A glutamate on a helix, with leucine and isoleucine side chains close by, stood out in this site on a putative pre-16S rRNA nuclease from Flavobacteriales. The binder set against it was a nanobody. Nothing here was measured: the structures were predicted, and each outcome came from comparing the computed interfaces of a mutant and its parent, the best design up to that point.

Target sequence: MLNKQHTKYIGIDYGKKRTGISISDHNKVISFPLDTIDTKKLMIYLEGLIPNEKIEKVIIGKPLKLNNQVHELENDIIKFIKSLKSIFPNIIIERVDERYTSKISNLIIRQSGIKQKSRMNKSIIDKISASLILESYLTMINK

Starting nanobody: EVQLVESGGGVVQPGGSLRLSCVASRISVALLQVAWYRQTPGNQRDWLATITILGNKYYADSVKGRFTVSRDNAKNTVYLQMNSLRPEDTALYYCRDDFNDYWGQGTLVTVSS

Here is the predicted structure of the unmutated complex.
Amino acid sequence: MLNKQHTKYIGIDYGKKRTGISISDHNKVISFPLDTIDTKKLMIYLEGLIPNEKIEKVIIGKPLKLNNQVHELENDIIKFIKSLKSIFPNIIIERVDERYTSKISNLIIRQSGIKQKSRMNKSIIDKISASLILESYLTMINK
Amino acid sequence: EVQLVESGGGVVQPGGSLRLSCVASRISVALLQVAWYRQTPGNQRDWLATITILGNKYYADSVKGRFTVSRDNAKNTVYLQMNSLRPEDTALYYCRDDFNDYWGQGTLVTVSS
């Protein structure tokens, strides 16, 4: 079992093409943006990150349902989780409902007074989303 | 590219108060996570306070109860309100954008009689 005082958590905003990643401090209080990467490269990225940063938990957003159908993205996430546990059997996976995180992200973008595609690149939005996913989890466990 | 400019430093007597400002350009402070640090000569920068995108506020034990971080979106500014100042608070104060890893040039605070 890892020494908890030296481990960190990461947050993942899993997307079809791109994935945003955030990381906690060792006290598991503050979320920091880390990276935005191609989703097809996510497993290779985590194979380096998890041992190097001593990652204990991976917090993954649960996509919003836009209708009553099972979301295709969630099926990809489930496959990703199975692959990740195969490589890292002791890793802890937590899921966070993105409904409130997505509403807050959209509200912040509107408050900036800037149209999303005219003022921000998608990499910054992905980092913000990943940071919000992890912060939501950290807030819940540290209350 | 995001830029941050600190201001509000100066000389103040022990027990006094000072408000530092961190003005952002090219992005709204509502989309940033901003942290305050300070540095004395020969030492590493010490973390003091952070305000997150969600508005959560965190403080180092050394300043908890005396310093308050806040955000004013209309002025695109993050503030550090420093109360009950002590001589050991004398330092160069920086704000940092955690998303873009930018540091300002710092603003000097001197606490002396």

Numbering runs sequentially along each chain, not by an antibody scheme. At the outset, CDR2 surrounded that glutamate, target E135, CDR1 lay by target I108 and S112, and CDR3 reached the strand carrying target F32 and P33.

## L54->V in CDR2

Binder L54, which rested against target I104, L132 and E135, was shortened to valine. The mutant ranked worse and was dropped. V54 only grazed those same residues, so the shorter side chain probably lacked the reach to fill this largely hydrophobic spot.

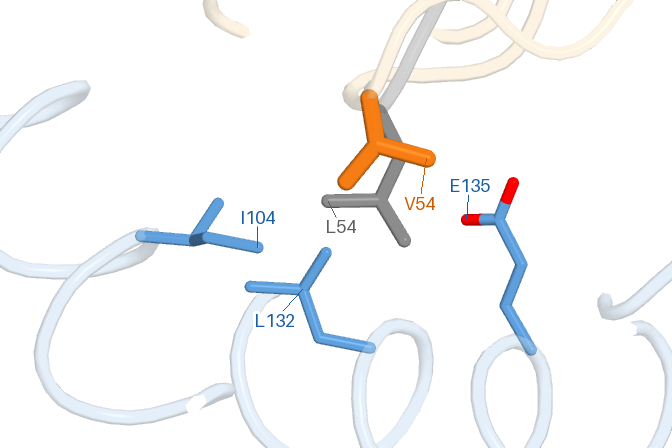
L54->V beside target I104, L132 and E135, with the old side chain in gray, the new one in orange and target residues in blue. In every panel, a dashed line is a polar contact in that particular model; the text goes by what most predictions agree on, which may be fewer bonds.

## S28->D in CDR1

Aspartate replaced binder S28, which lay against target S112. This brought a predicted gain, and the mutant became the parent. D28 merely brushed target Q111, while binder L31 picked up target L107 and binder L54 let go of target I104. These contacts offered no clear explanation.

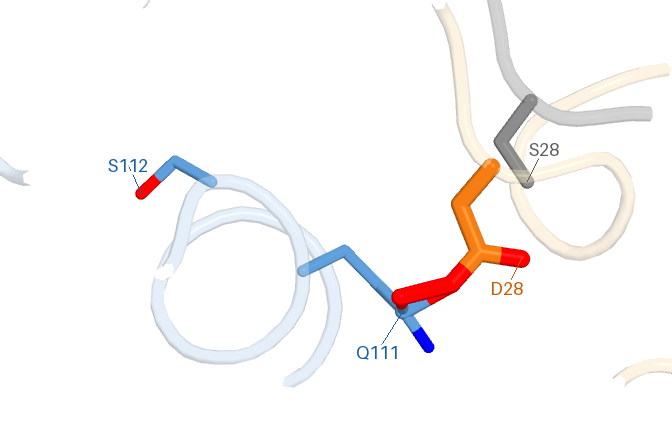
S28->D with target Q111 and S112.

## Y58->F in CDR2

Binder Y58 covered V29 and I30 in a target loop, and the change to phenylalanine removed only its hydroxyl. The mutant ranked higher and was carried forward. F58 kept the same partners, suggesting that the ring did the work and the hydroxyl was a liability beside nonpolar side chains. Elsewhere, binder R26 gained contact with target K117 and a backbone-to-backbone hydrogen bond with target S118, which may also have contributed.

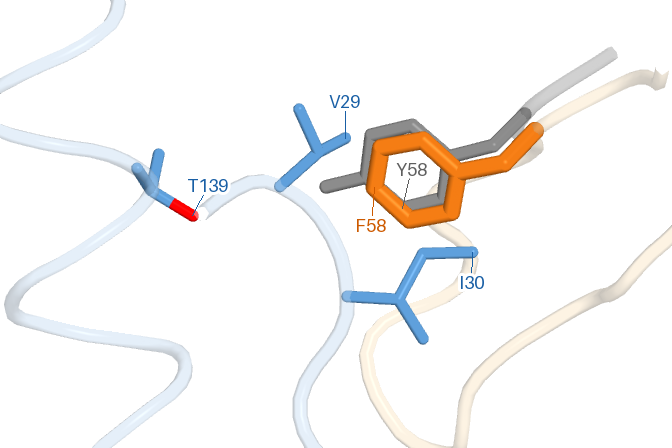
Y58->F with target V29, I30 and T139.

## I53->L in CDR2

In this parent, binder I53 touched target I128 and L132. Exchanging it for leucine gave a design that ranked better and took over as parent. L53 retained only L132, so added contact was not the reason. Moving the branch away from the backbone may have let the loop sit more comfortably.

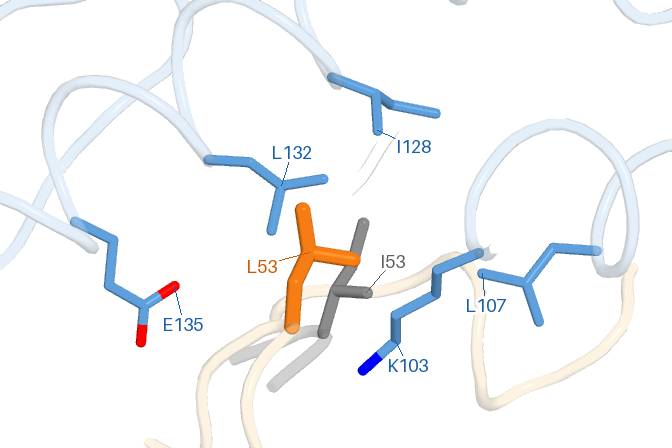
I53->L among target K103, L107, I128, L132 and E135.

## N56->R in CDR2

Binder N56, hydrogen-bonded to target E135 and T139, became arginine. The result was a predicted loss, and asparagine stayed. R56 bonded to T139 and the backbone of target V29, but only leaned on E135, forming no salt bridge despite the opposite charges. Binder R26 also lost its hold on target Q111, Q116 and K117. Arginine was probably too long to meet the glutamate as the short amide had.

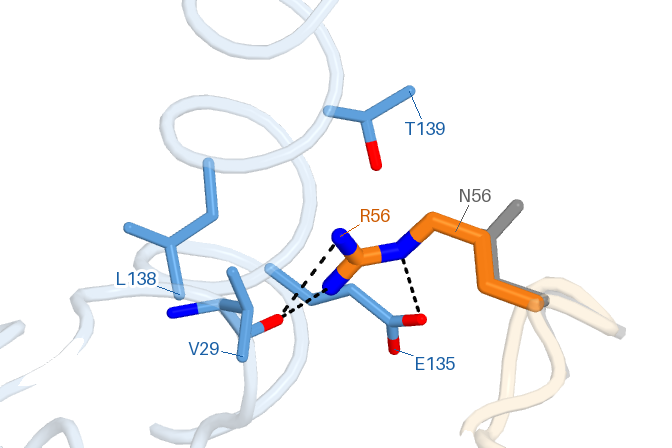
N56->R with target V29, E135, L138 and T139.

## I27->Y in CDR1

Tyrosine was put in place of binder I27, which contacted target Q111. The ranking was essentially unchanged, so the parent stood. Y27 spread across target Q111, S118 and M120, and binder D98 gained target P33, while binder R26 lost target Q116. Covering more of this surface apparently added little overall.

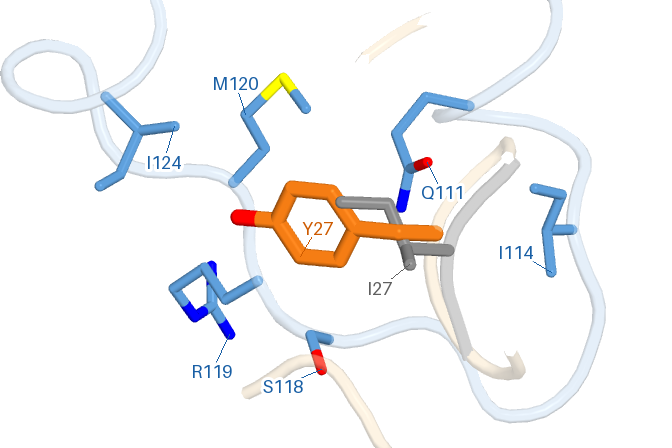
I27->Y among target Q111, I114, S118, R119, M120 and I124.

## D98->S in CDR3

Binder D98 sat against target F32 and was trimmed to serine. This mutant ranked lower and was set aside. S98 touched target P33 instead. Binder I27, L31 and L53 gained contacts, but binder R26 lost its backbone bond to target S118, and binder F99 parted from target S131. Giving up F32 or the negative charge may have mattered, though so many shifts left the cause uncertain.

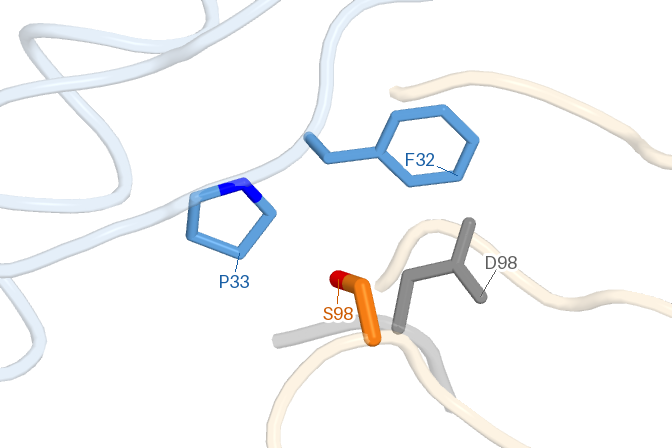
D98->S with target F32 and P33.

## F99->I in CDR3

The ring of binder F99, nestled against target P33, I128 and S131, gave way to isoleucine. Mutant and parent ranked about level, and phenylalanine was retained. I99 held P33 and I128 but not S131, and binder L54 gained a backbone hydrogen bond to target E135. A smaller hydrophobic side chain seemed able to do much of the ring's job.

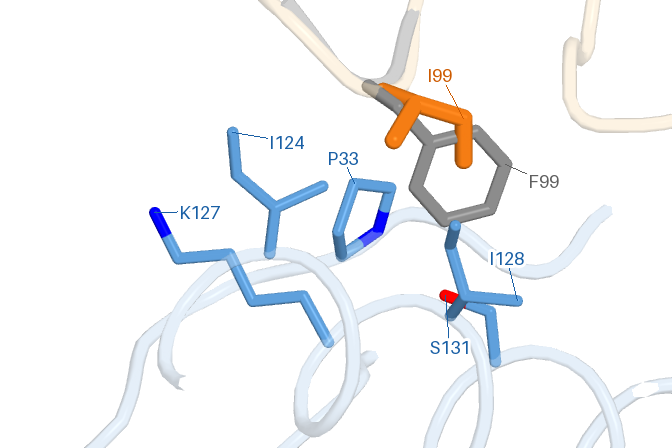
F99->I among target P33, I124, K127, I128 and S131.

## L54->T in CDR2

By now binder L54 lay against target Y100, L132 and E135. Changing it to threonine produced a large predicted loss, and leucine remained. T54 kept Y100 and even hydrogen-bonded to E135, but no longer reached L132, while binder R26 came away from target Q116 and S118. As with valine, a short, beta-branched side chain seemed a poor fit, and the new polar bond evidently did not repay the lost packing.

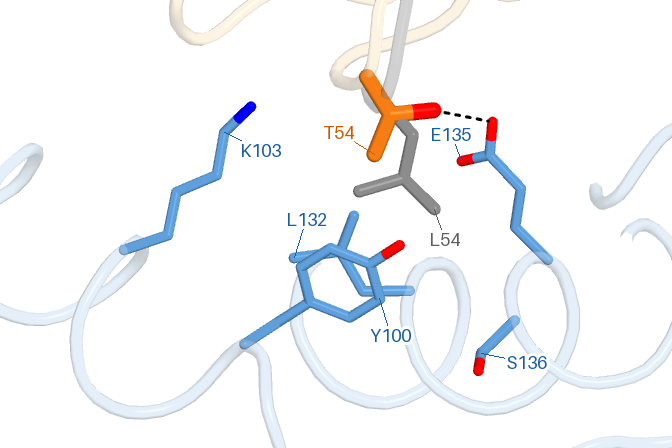
L54->T with target Y100, K103, L132, E135 and S136.

## I27->L in CDR1

Binder I27, still against target Q111, was changed to its isomer leucine. The design ranked worse and was not kept. L27 made only glancing contact with target Q111 and M120, and neighbouring binder R26 lost its backbone bond to Q111 along with target Q116 and K117. Isoleucine and tyrosine had both stayed firmly on Q111, which may have steadied this part of the loop.

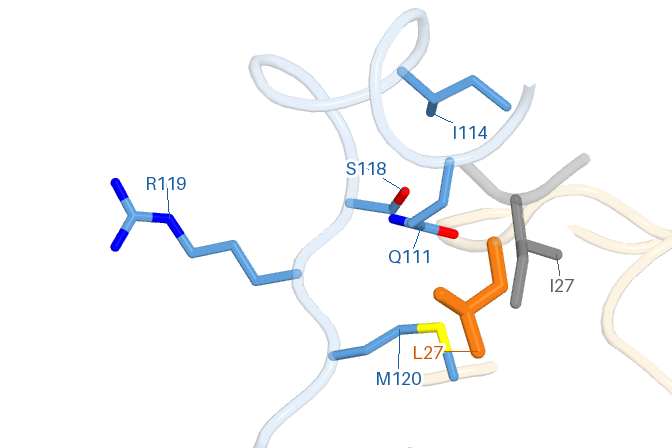
I27->L with target Q111, I114, S118, R119 and M120.

## F58->L in CDR2

Leucine replaced binder F58, which spanned target V29 and I30. A predicted loss followed, leaving the parent in place. L58 reached I30 alone. Taken with the tyrosine comparison, this suggested that the target loop preferred a side chain both nonpolar and broad enough to cover V29 as well.

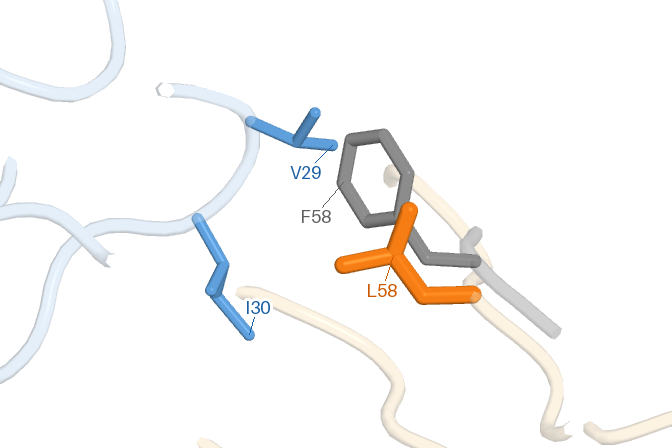
F58->L with target V29 and I30.

## D28->P in CDR1

In the current parent's model, binder D28 formed a salt bridge with target R110 and a backbone hydrogen bond to target Q111. With proline there, the mutant ranked lower, so aspartate was kept. P28 just skimmed target S112. Binder L31 gained target I108, but binder R26 lost its contacts with target Q111, Q116 and K117. Proline has neither a charge nor a backbone NH, which plausibly explained the loss. Attraction to R110 might also have favored aspartate over serine earlier, although no bridge appeared then.

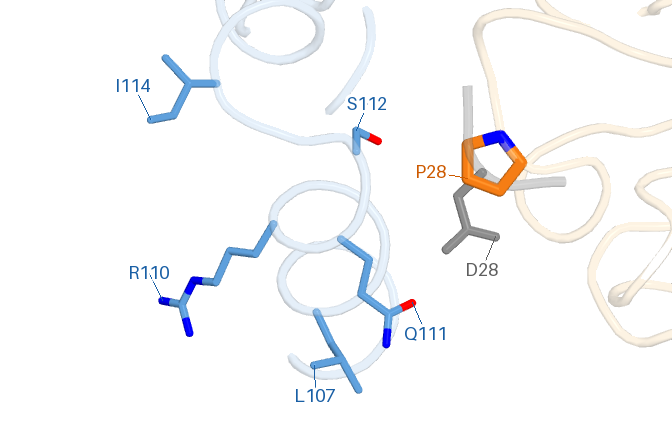
D28->P among target L107, R110, Q111, S112 and I114.

## L54->R in CDR2

Binder L54, seated on target Y100, L132 and E135, was changed to arginine. The mutant ranked far worse and was discarded. The nanobody could not be placed reliably on the target, so there were no new contacts to interpret. Presumably a long, charged side chain could not be accommodated against L132, even with a glutamate nearby.

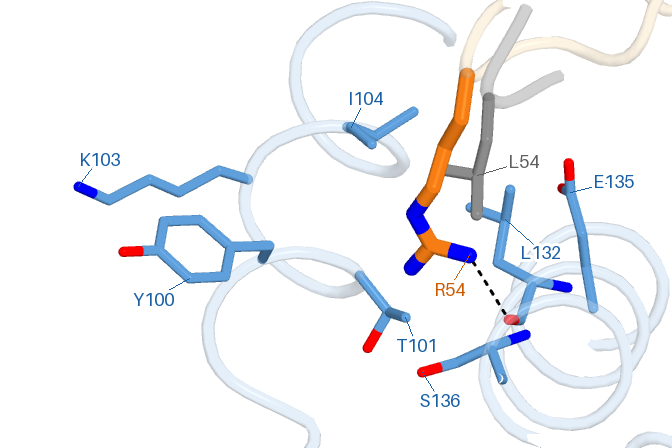
L54->R with target Y100, T101, K103, I104, L132, E135 and S136.

## L31->P in CDR1

Binder L31 touched target L107, Q111 and M120 before being changed to proline. This mutant ranked higher and became the parent. P31 had no consistent contact with the target, and the nanobody shifted its pose. Binder L32, L53 and L54 gained target I128, I108 and I104, respectively, while binder R26 gave up target Q111, Q116 and K117. The benefit was probably indirect, with proline reshaping or stiffening CDR1 so that these leucines settled onto the hydrophobic helical surface.

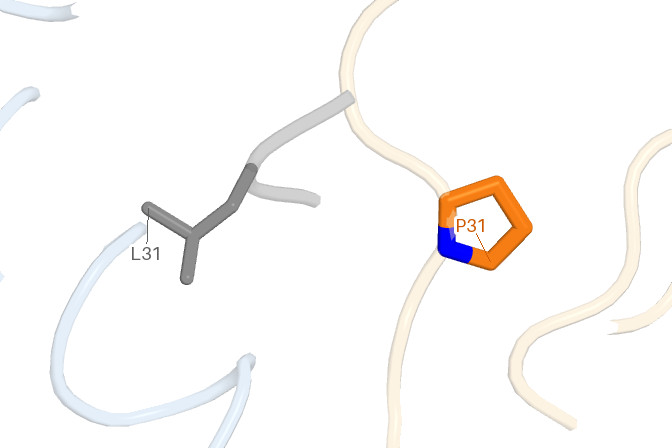
L31->P with the old binder laid onto the new pose and no target residue near enough to be drawn.

## T52->I in CDR2

Binder T52 both touched and hydrogen-bonded to target E135. Isoleucine in its place gave a predicted loss and was not adopted. I52 still lay against E135 but had no hydroxyl to offer it, and binder N56 lost its hydrogen bonds to target E135 and T139. The bulkier, nonpolar group seemed to disturb the whole polar network.

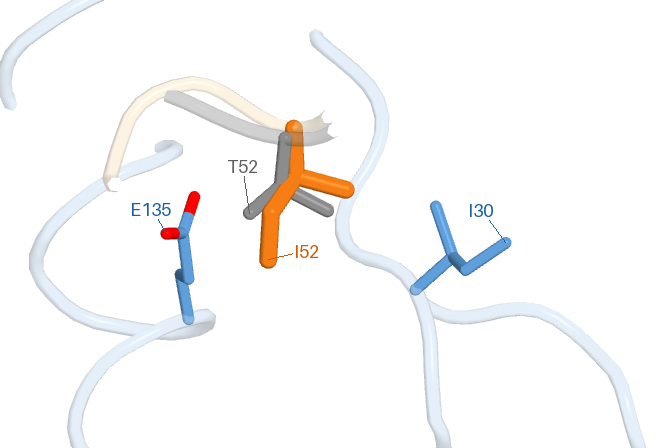
T52->I with target I30 and E135.

## D98->R in CDR3

Binder D98, now contacting target F32 and P33, had its charge reversed by a change to arginine. The design ranked far lower, and the parent was retained. R98 touched the same residues, so the contacts did not account for the drop. Since neutral serine had also lost ground, a preference for negative charge was plausible, though arginine's bulk could have contributed.

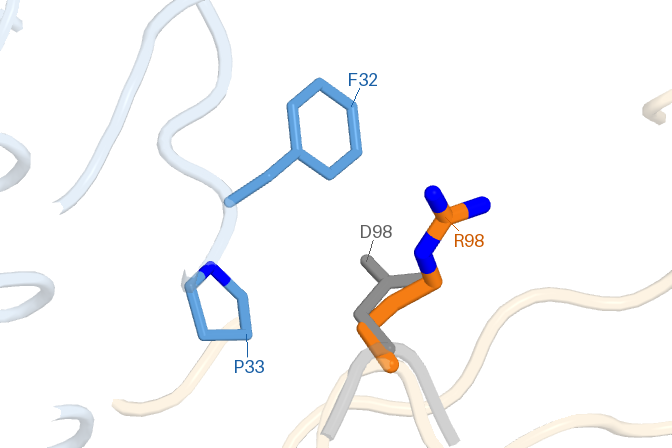
D98->R with target F32 and P33.

## The final design and what the target wants

The best design carried S28->D, L31->P, I53->L and Y58->F. It ranked far better than the starting nanobody, and its interface was predicted with confidence.

Final nanobody: EVQLVESGGGVVQPGGSLRLSCVASRIDVAPLQVAWYRQTPGNQRDWLATITLLGNKFYADSVKGRFTVSRDNAKNTVYLQMNSLRPEDTALYYCRDDFNDYWGQGTLVTVSS

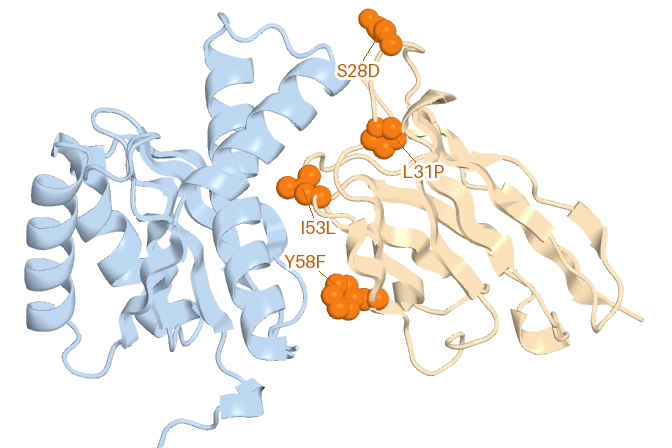
The whole final complex, with the target in pale blue, the binder in pale orange and side chains that differ from the start as orange spheres.

The predictions favored an interface centred on CDR2, with small polar side chains at binder 52 and 56, threonine and asparagine, hydrogen-bonding to target E135, and N56 also reaching target T139. Between them, they favored leucines at binder 53 and 54 to cover target I104, I108, I128 and L132. A plain aromatic ring at binder 58 did best over target V29 and I30.

In CDR3, aspartate was preferred at 98, beside target F32 and P33, while 99 accepted either phenylalanine or isoleucine. In CDR1, aspartate at 28 and proline at 31 were favored, though neither made a steady contact in the final model. There, binder L32 met target I128, binder Q33 bonded to the backbone of target S31, and binder T50 touched target I30, but these positions were never varied.

The predictions argued most strongly against threonine or arginine at binder 54 and arginine at 98. They also disfavored valine at 54, serine at 98, isoleucine at 52, arginine at 56, leucine at 27 or 58, and proline at 28. Above all, they favored keeping the hydrophobic cover on target L132 and meeting target E135 with short, neutral hydrogen-bond donors.